An arginine in a loop of acyl carrier protein was the most distinctive residue of this site, a positive charge on a surface otherwise rich in acidic and small polar side chains. An antibody Fv was modelled against it and varied step by step, each variant being compared with the baseline, the best design up to that point. All structures and binding verdicts here were computed, and none was checked by experiment.

The target: MNTLTLAELIAQLQQAFAGFLGMDPAEVNPNASIKELGMDSLTAVELAIDIEDRLGVSLFLTDFTGRETIAGLAASFLEERVA

The starting Fv: VH: EVQLVQSGAEVKKPGASVKVSCKASGYTFTYFEMYWVRQAPGQGLEWIGEINPYNSNTNFNEKFKSRATLTVDTSTSTAYLELSSLRSEDTAVYYCARGGWFRYWGQGTLVTVSS VL: DIQMTQSPSSLSASVGDRVTITCKASQNVGSLLAWFQQKPGKAPKGLIRSASKLQSGVPSRFSGSGSGTDFTLTISSLQPEDFATYYCQQLFSDPLTFGQGTKVEIK

Modelled complex:
Amino acid sequence: MNTLTLAELIAQLQQAFAGFLGMDPAEVNPNASIKELGMDSLTAVELAIDIEDRLGVSLFLTDFTGRETIAGLAASFLEERVA
Amino acid sequence: EVQLVQSGAEVKKPGASVKVSCKASGYTFTYFEMYWVRQAPGQGLEWIGEINPYNSNTNFNEKFKSRATLTVDTSTSTAYLELSSLRSEDTAVYYCARGGWFRYWGQGTLVTVSS
Amino acid sequence: DIQMTQSPSSLSASVGDRVTITCKASQNVGSLLAWFQQKPGKAPKGLIRSASKLQSGVPSRFSGSGSGTDFTLTISSLQPEDFATYYCQQLFSDPLTFGQGTKVEIK
């Protein structure tokens, strides 16, 4: 279990997305939508599994609509964890 | 607490334009898209479009694309819908809703178009 | 455009009843389906996301199921505050579309 800050979670998500997109993590814009980053919903499911393994926590990210941004996903995760 | 507070009711004549505001609080405004949805009296819900507040990129229901404009002011965390060339069938309650599965909605803004 | 058809369009029920509402998509939407509750004069309120995941603060008597084209919202024991109109919504493709609504009324 990790107590991640928002910034740390954004960075972890950037790395995960970069791996699936074949991009440099620094070039993954955390404010671009998943669709703008070129991610489809099938790939998003595979990515959600990788994120859960990487972060050691269960996430609700398995059902991406394509409209999410990395920053928004990180913020949503933290909103849910407070509950 | 996440809140979306919309501007007040409007009465317009056909051919006019209306601009509805939606002020966001309780979250980082640029992290979530803002959706706009309308509901005609006694009818269901109709998606108008969305805007990414970070870069102002928009996506529209084709039905509204020629008449709708979505903008944001990040300094005030406020989103705007402007609808032009109003007709009587545009009479509806207009809602803003936050990204992340339409989890949070504004209270609605009634726009009445009548001659 | 993906059409979302709810059944029934309205129903009458008593407090304590089990209520089931269905939503059918004209195309496969996977699990990208949400349910909303709306009371007269109020904005919709999110109930379910991703077909089956309960939104925070929503009572456990609400549940959702289904994937692909056929989805169900269930209220296991109807309460006085549950009399409302319910909408499904697909988030799979643009334009985002809602079902026509199901009005749940007091019997």

Numbering runs sequentially along each chain, without an antibody numbering scheme. At the start, target R67 lay among heavy-chain E33, Y35 and E50 and light-chain D94 and L96, forming salt bridges with E50 and D94. Heavy-chain CDR-H2 faced target N31 and E36, while the light chain met target D63 and T65.

## Variant 1: CDR-H3 and CDR-L1

With heavy-chain W101M + light-chain S31W + L32N, predicted binding was about the same. Heavy-chain M101 traded the tryptophan's packing on target D63 and T65 for E80. Light-chain W31 reached target T62, while N32 only grazed the surface. Gains and losses may have cancelled, and the baseline stayed.

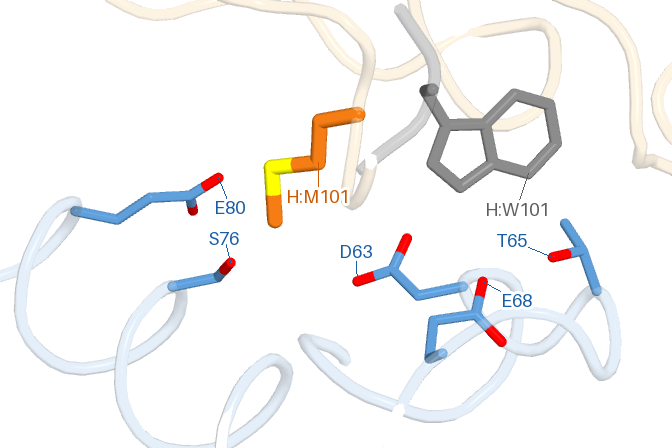
Heavy-chain W101M near target D63, T65 and E80, with the old side chain gray, the new one orange and target residues blue. Each close-up shows one of several predicted models, with close polar atoms joined by dashes; some don't hold up in repeat predictions, and the text doesn't count them.

## Variant 2: phenylalanine in CDR-H3

Heavy-chain W101F + light-chain L32N left the modelled interface essentially level. The smaller ring still rested on target D63 and exchanged T65 for S76, and the asparagine again made little contact. Both positions seemed to tolerate some change, but neither substitution was kept.

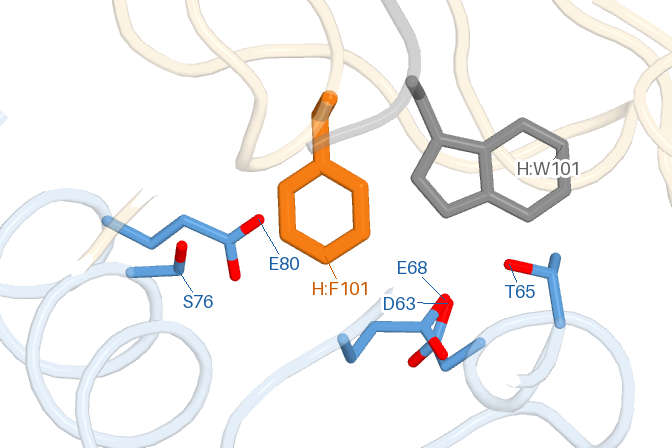
Heavy-chain W101F with target D63, T65 and S76.

## Variant 3: aromatics for charges

Heavy-chain E33Y + R98F improved the modelled interface greatly. The glutamate had packed against target R67 without a salt bridge. Tyrosine kept that packing and hydrogen-bonded to target S33 and E36, and heavy-chain E50 and N52 gained bonds to target K35 and E36, respectively.

Heavy-chain F98 gave up the salt bridge to target E79 and found no stable partner. The contacts pointed to the tyrosine, though it was not tested alone. Both substitutions entered the baseline.

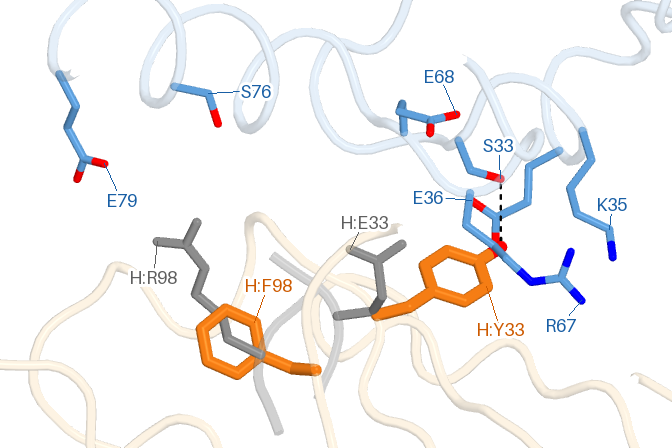
Heavy-chain E33Y + R98F with target S33, E36, R67 and E79.

## Variant 4: threonine, aspartate and methionine

Predicted binding was much weaker for heavy-chain Y33T + W101D + light-chain K53M. The short threonine bonded to the backbone of target R67 but no longer reached S33 or E36. The aspartate lost nearly all the tryptophan's packing, and the methionine gave up a salt bridge to target D63. Both also made the binder more negative near that acid, a likely penalty.

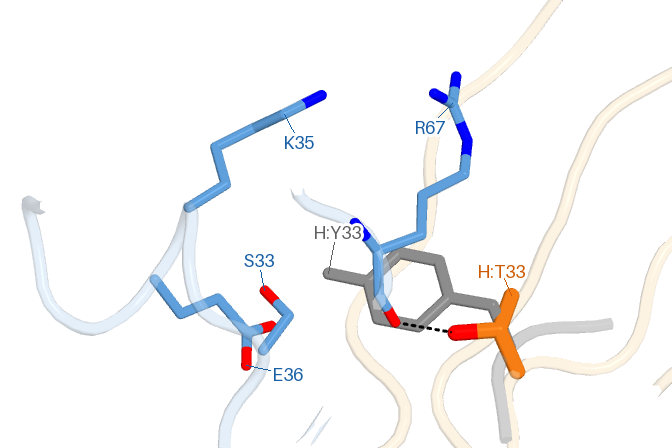
Heavy-chain Y33T with target S33, E36 and R67.

## Variant 5: larger side chains

The calculation disfavored heavy-chain F32W + N55Y. Tryptophan sat on target G72 just as phenylalanine had. Tyrosine swapped a hydrogen bond to target E36 for one to N29 and packed on A32 and E36, while heavy-chain N57 lost its packing on E36. These contacts did not clearly explain the decline.

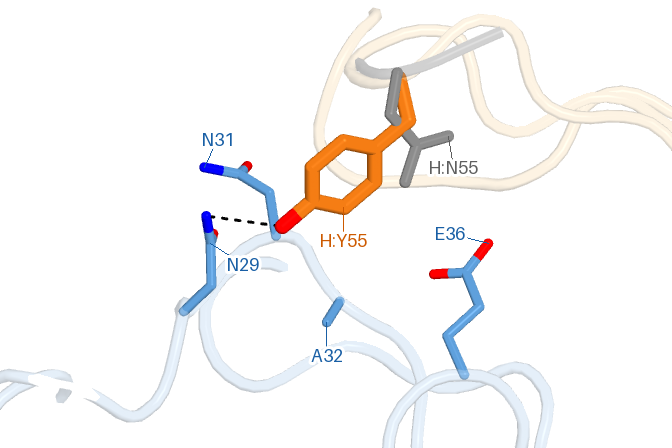
Heavy-chain N55Y with target N29, A32 and E36.

## Variant 6: CDR-H1 and CDR-H2

With heavy-chain F32L + E50N + N52S, the modelled interface deteriorated sharply, and the Fv could not be placed reliably. In the baseline, heavy-chain E50 had bridged to target K35 and R67, and N52 had bonded to target N31 and E36. Removing the charge and shortening the polar side chain plausibly undid that network.

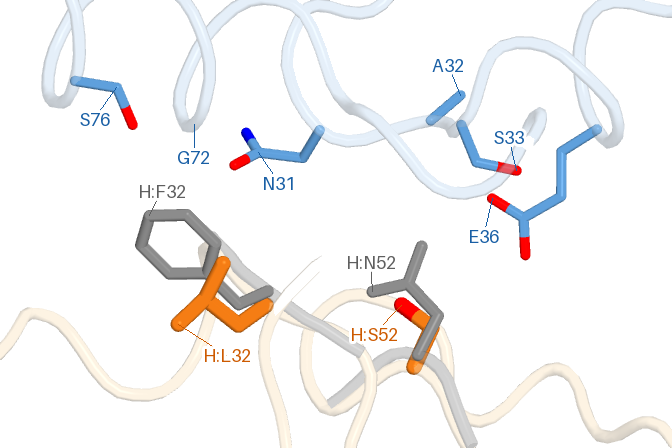
Heavy-chain N52S + F32L, laid onto the baseline's pose, with target N31, E36 and G72.

## Variant 7: aspartate and two aromatics

Heavy-chain E50D + N55Y + light-chain S31W strengthened the modelled interaction. The shorter acid held its salt bridge to target R67 but let go of K35. Heavy-chain Y55 again met target N29, A32 and E36, and now heavy-chain Y54 and T30 added hydrogen bonds to target N29 and N31, respectively. Light-chain W31 packed on target T62.

All three were carried forward. Both aromatics had appeared earlier without an overall gain, so their value may have depended on the accompanying substitutions.

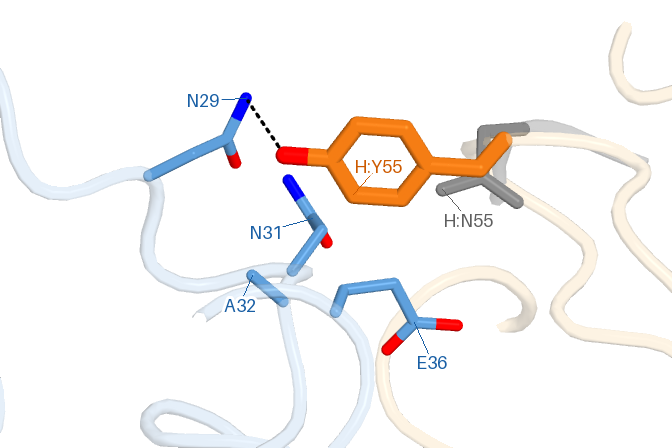
Heavy-chain N55Y beside target N29, N31, A32 and E36.

## Variant 8: smaller side chains

Heavy-chain F32V + light-chain L32A + L91G was expected to hurt binding. Valine lost the contact with target G72. Both leucines had packed on target T65, whereas the alanine touched F64 instead and the glycine hardly touched anything. The smaller residues probably left gaps at the interface.

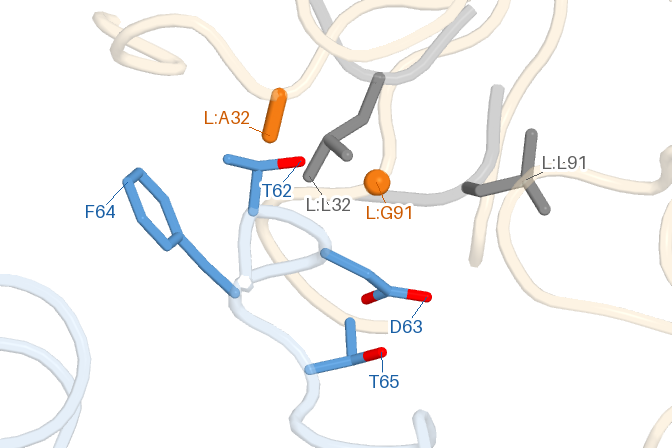
Light-chain L32A + L91G with target D63, F64 and T65.

## Variant 9: CDR-H1 and CDR-H3

Predicted binding was stronger with heavy-chain F32W + F98R + R103K, which became the baseline. This time the tryptophan covered both target G72 and A75, small helix residues that leave room for a broad ring. The restored arginine made no lasting contact, but the lysine formed a salt bridge to target E79. Since F32W had also been in a disfavored variant, it could not take the credit alone.

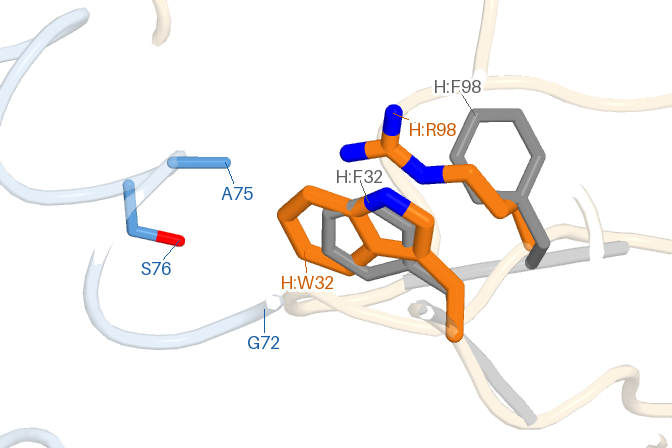
Heavy-chain F32W + F98R with target G72, A75 and S76.

## Variant 10: nonpolar replacements

The modelled interaction weakened with heavy-chain Y33F + N57L + T58I. Phenylalanine preserved the packing on target S33, R67 and T69 but, lacking a hydroxyl, lost the bonds to S33 and E36. Leucine dropped another bond to target E36, and the backbone bond from heavy-chain position 58 to target K35 disappeared. Packing alone seemed insufficient on this polar patch.

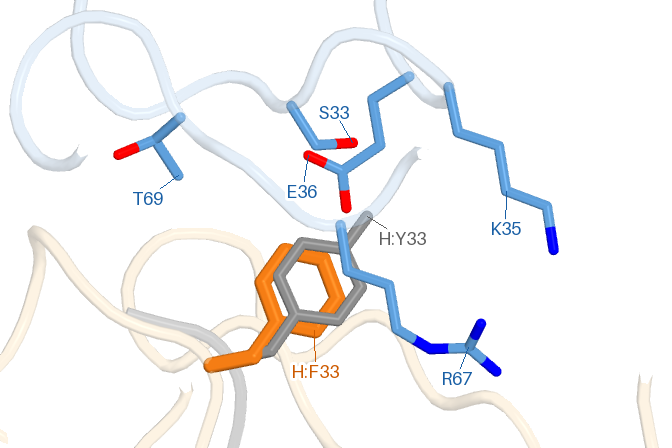
Heavy-chain Y33F with target S33, E36, R67 and T69.

## Variant 11: two tyrosines and a threonine

Heavy-chain T30L + Y33Q + Y55K was strongly disfavored by the calculation, which found no dependable binding position. The original residues had hydrogen-bonded to target N31, to S33 and E36, and to N29, respectively. Flexible glutamine and lysine probably could not replace the packing of two rings.

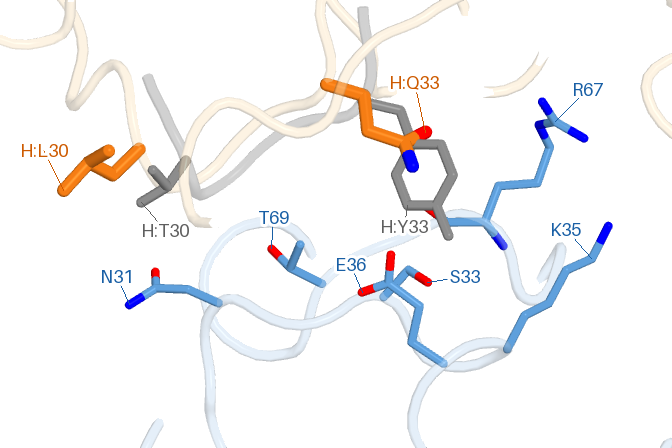
Heavy-chain Y33Q + T30L with target N31, S33, E36 and R67.

## Variant 12: longer side chains in CDR-H2

For heavy-chain D50E + N52R, predicted binding fell steeply and the complex's arrangement became uncertain. Glutamate had been accommodated at this position before, making the arginine the likelier cause. It may have been too bulky for the space where asparagine bonded to target N31 and E36.

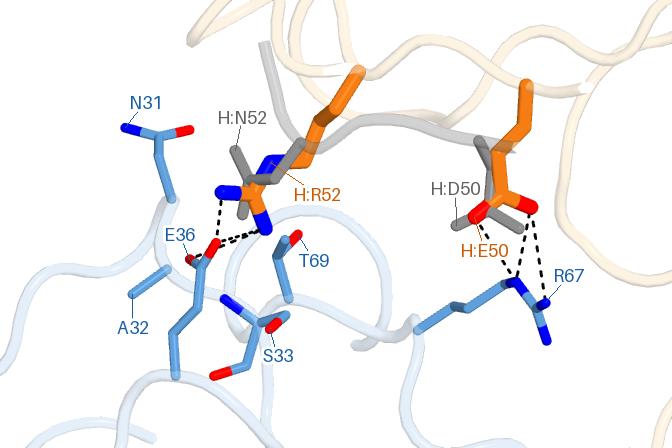
Heavy-chain N52R + D50E with target N31, E36 and R67.

## Variant 13: the CDR-H1 tyrosines

Heavy-chain Y31F + Y33S + Y35V made the modelled interface far worse, leaving no trustworthy structure. Heavy-chain Y31 had bonded to target T69 through the backbone, which phenylalanine could in principle still do. Losing the two rings against target R67 was probably more damaging.

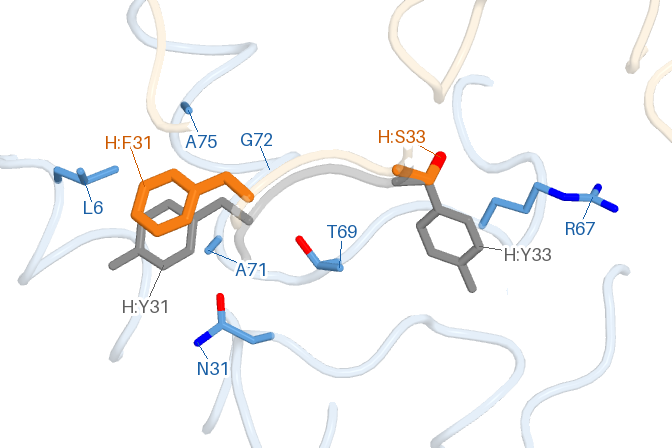
Heavy-chain Y31F + Y33S with target R67, T69 and A71.

## Variant 14: charges on both chains

The calculation heavily disfavored heavy-chain D50N + light-chain R49E + L91I and could not settle on a complex. Asparagine removed a countercharge to target R67. Light-chain R49, a framework residue, had formed salt bridges with target D63 and E80, both of which a glutamate would likely repel.

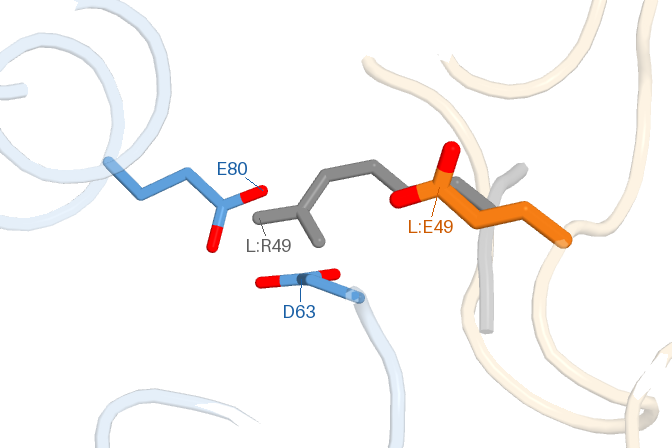
Light-chain R49E with target D63 and E80.

## Variant 15: proline, serine and glutamine

Heavy-chain T30P + Y33S + light-chain R49Q was expected to hurt binding badly, and its placement was unreliable. The substitutions removed a hydrogen-bonding group near target N31, a ring against R67 and the charge paired with D63 and E80. Their separate effects could not be untangled.

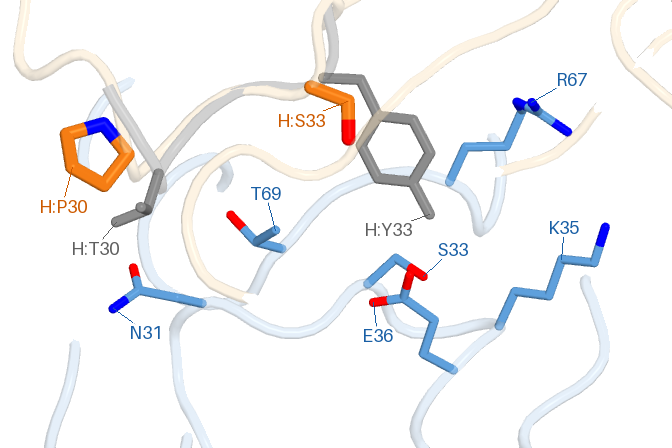
Heavy-chain Y33S + T30P with target N31, S33, E36 and R67.

## Variant 16: lysine, aspartate and tyrosine

The modelled interaction became much weaker with heavy-chain Y33K + N57D + light-chain S56Y, again without a credible binding position. Lysine would bring positive charge beside target R67, and aspartate negative charge beside E36, so repulsion was plausible. The light-chain serine had made no regular contact.

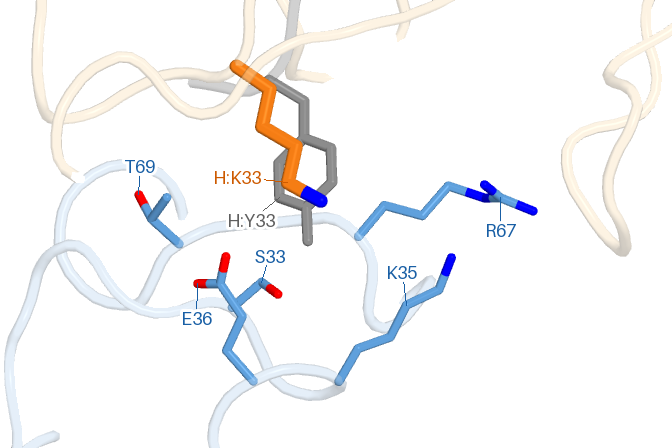
Heavy-chain Y33K with target S33, E36 and R67.

## What the predictions favored

Variant 9 was the best overall, with a confidently modelled interface and far stronger predicted binding than the start. It carried heavy-chain F32W + E33Y + E50D + N55Y + R103K and light-chain S31W.

Its sequence: VH: EVQLVQSGAEVKKPGASVKVSCKASGYTFTYWYMYWVRQAPGQGLEWIGDINPYYSNTNFNEKFKSRATLTVDTSTSTAYLELSSLRSEDTAVYYCARGGWFKYWGQGTLVTVSS VL: DIQMTQSPSSLSASVGDRVTITCKASQNVGWLLAWFQQKPGKAPKGLIRSASKLQSGVPSRFSGSGSGTDFTLTISSLQPEDFATYYCQQLFSDPLTFGQGTKVEIK

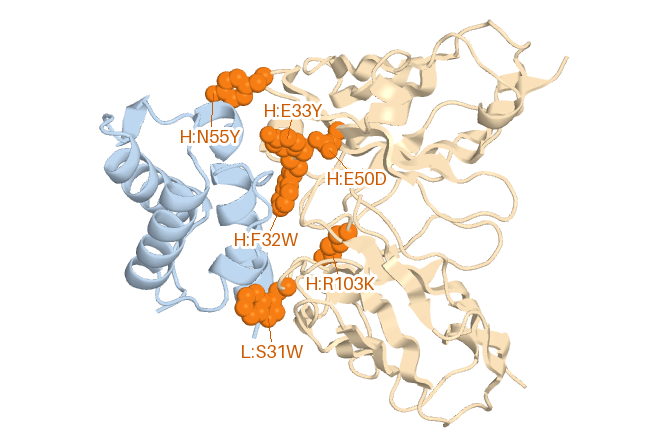
The whole final complex, with the target pale blue, the binder pale orange and side chains differing from the start as orange spheres.

The predictions favored surrounding target R67 with rings and acids: heavy-chain Y33, Y35 and D50, plus light-chain D94. Tyrosine suited heavy-chain position 33 because, by inference, it could both pack on the arginine and bond to target S33 and E36. Every variant that replaced it fared worse, although each carried other substitutions too.

Around target N29, N31 and E36, the favored partners were neutral hydrogen-bonding residues, namely heavy-chain T30, N52, Y54, Y55 and N57. Target D63, E79 and E80 were best met by positive charges from light-chain R49 and K53 and heavy-chain K103. Large nonpolar side chains covered the rest: heavy-chain W32 over target G72 and A75, and heavy-chain W101 and light-chain W31 and L91 along target T62 to T65.

The calculations argued against neutralizing heavy-chain position 50, crowding position 52, stripping polar groups from around target E36, shrinking several packing residues at once, and placing acids opposite the target's own.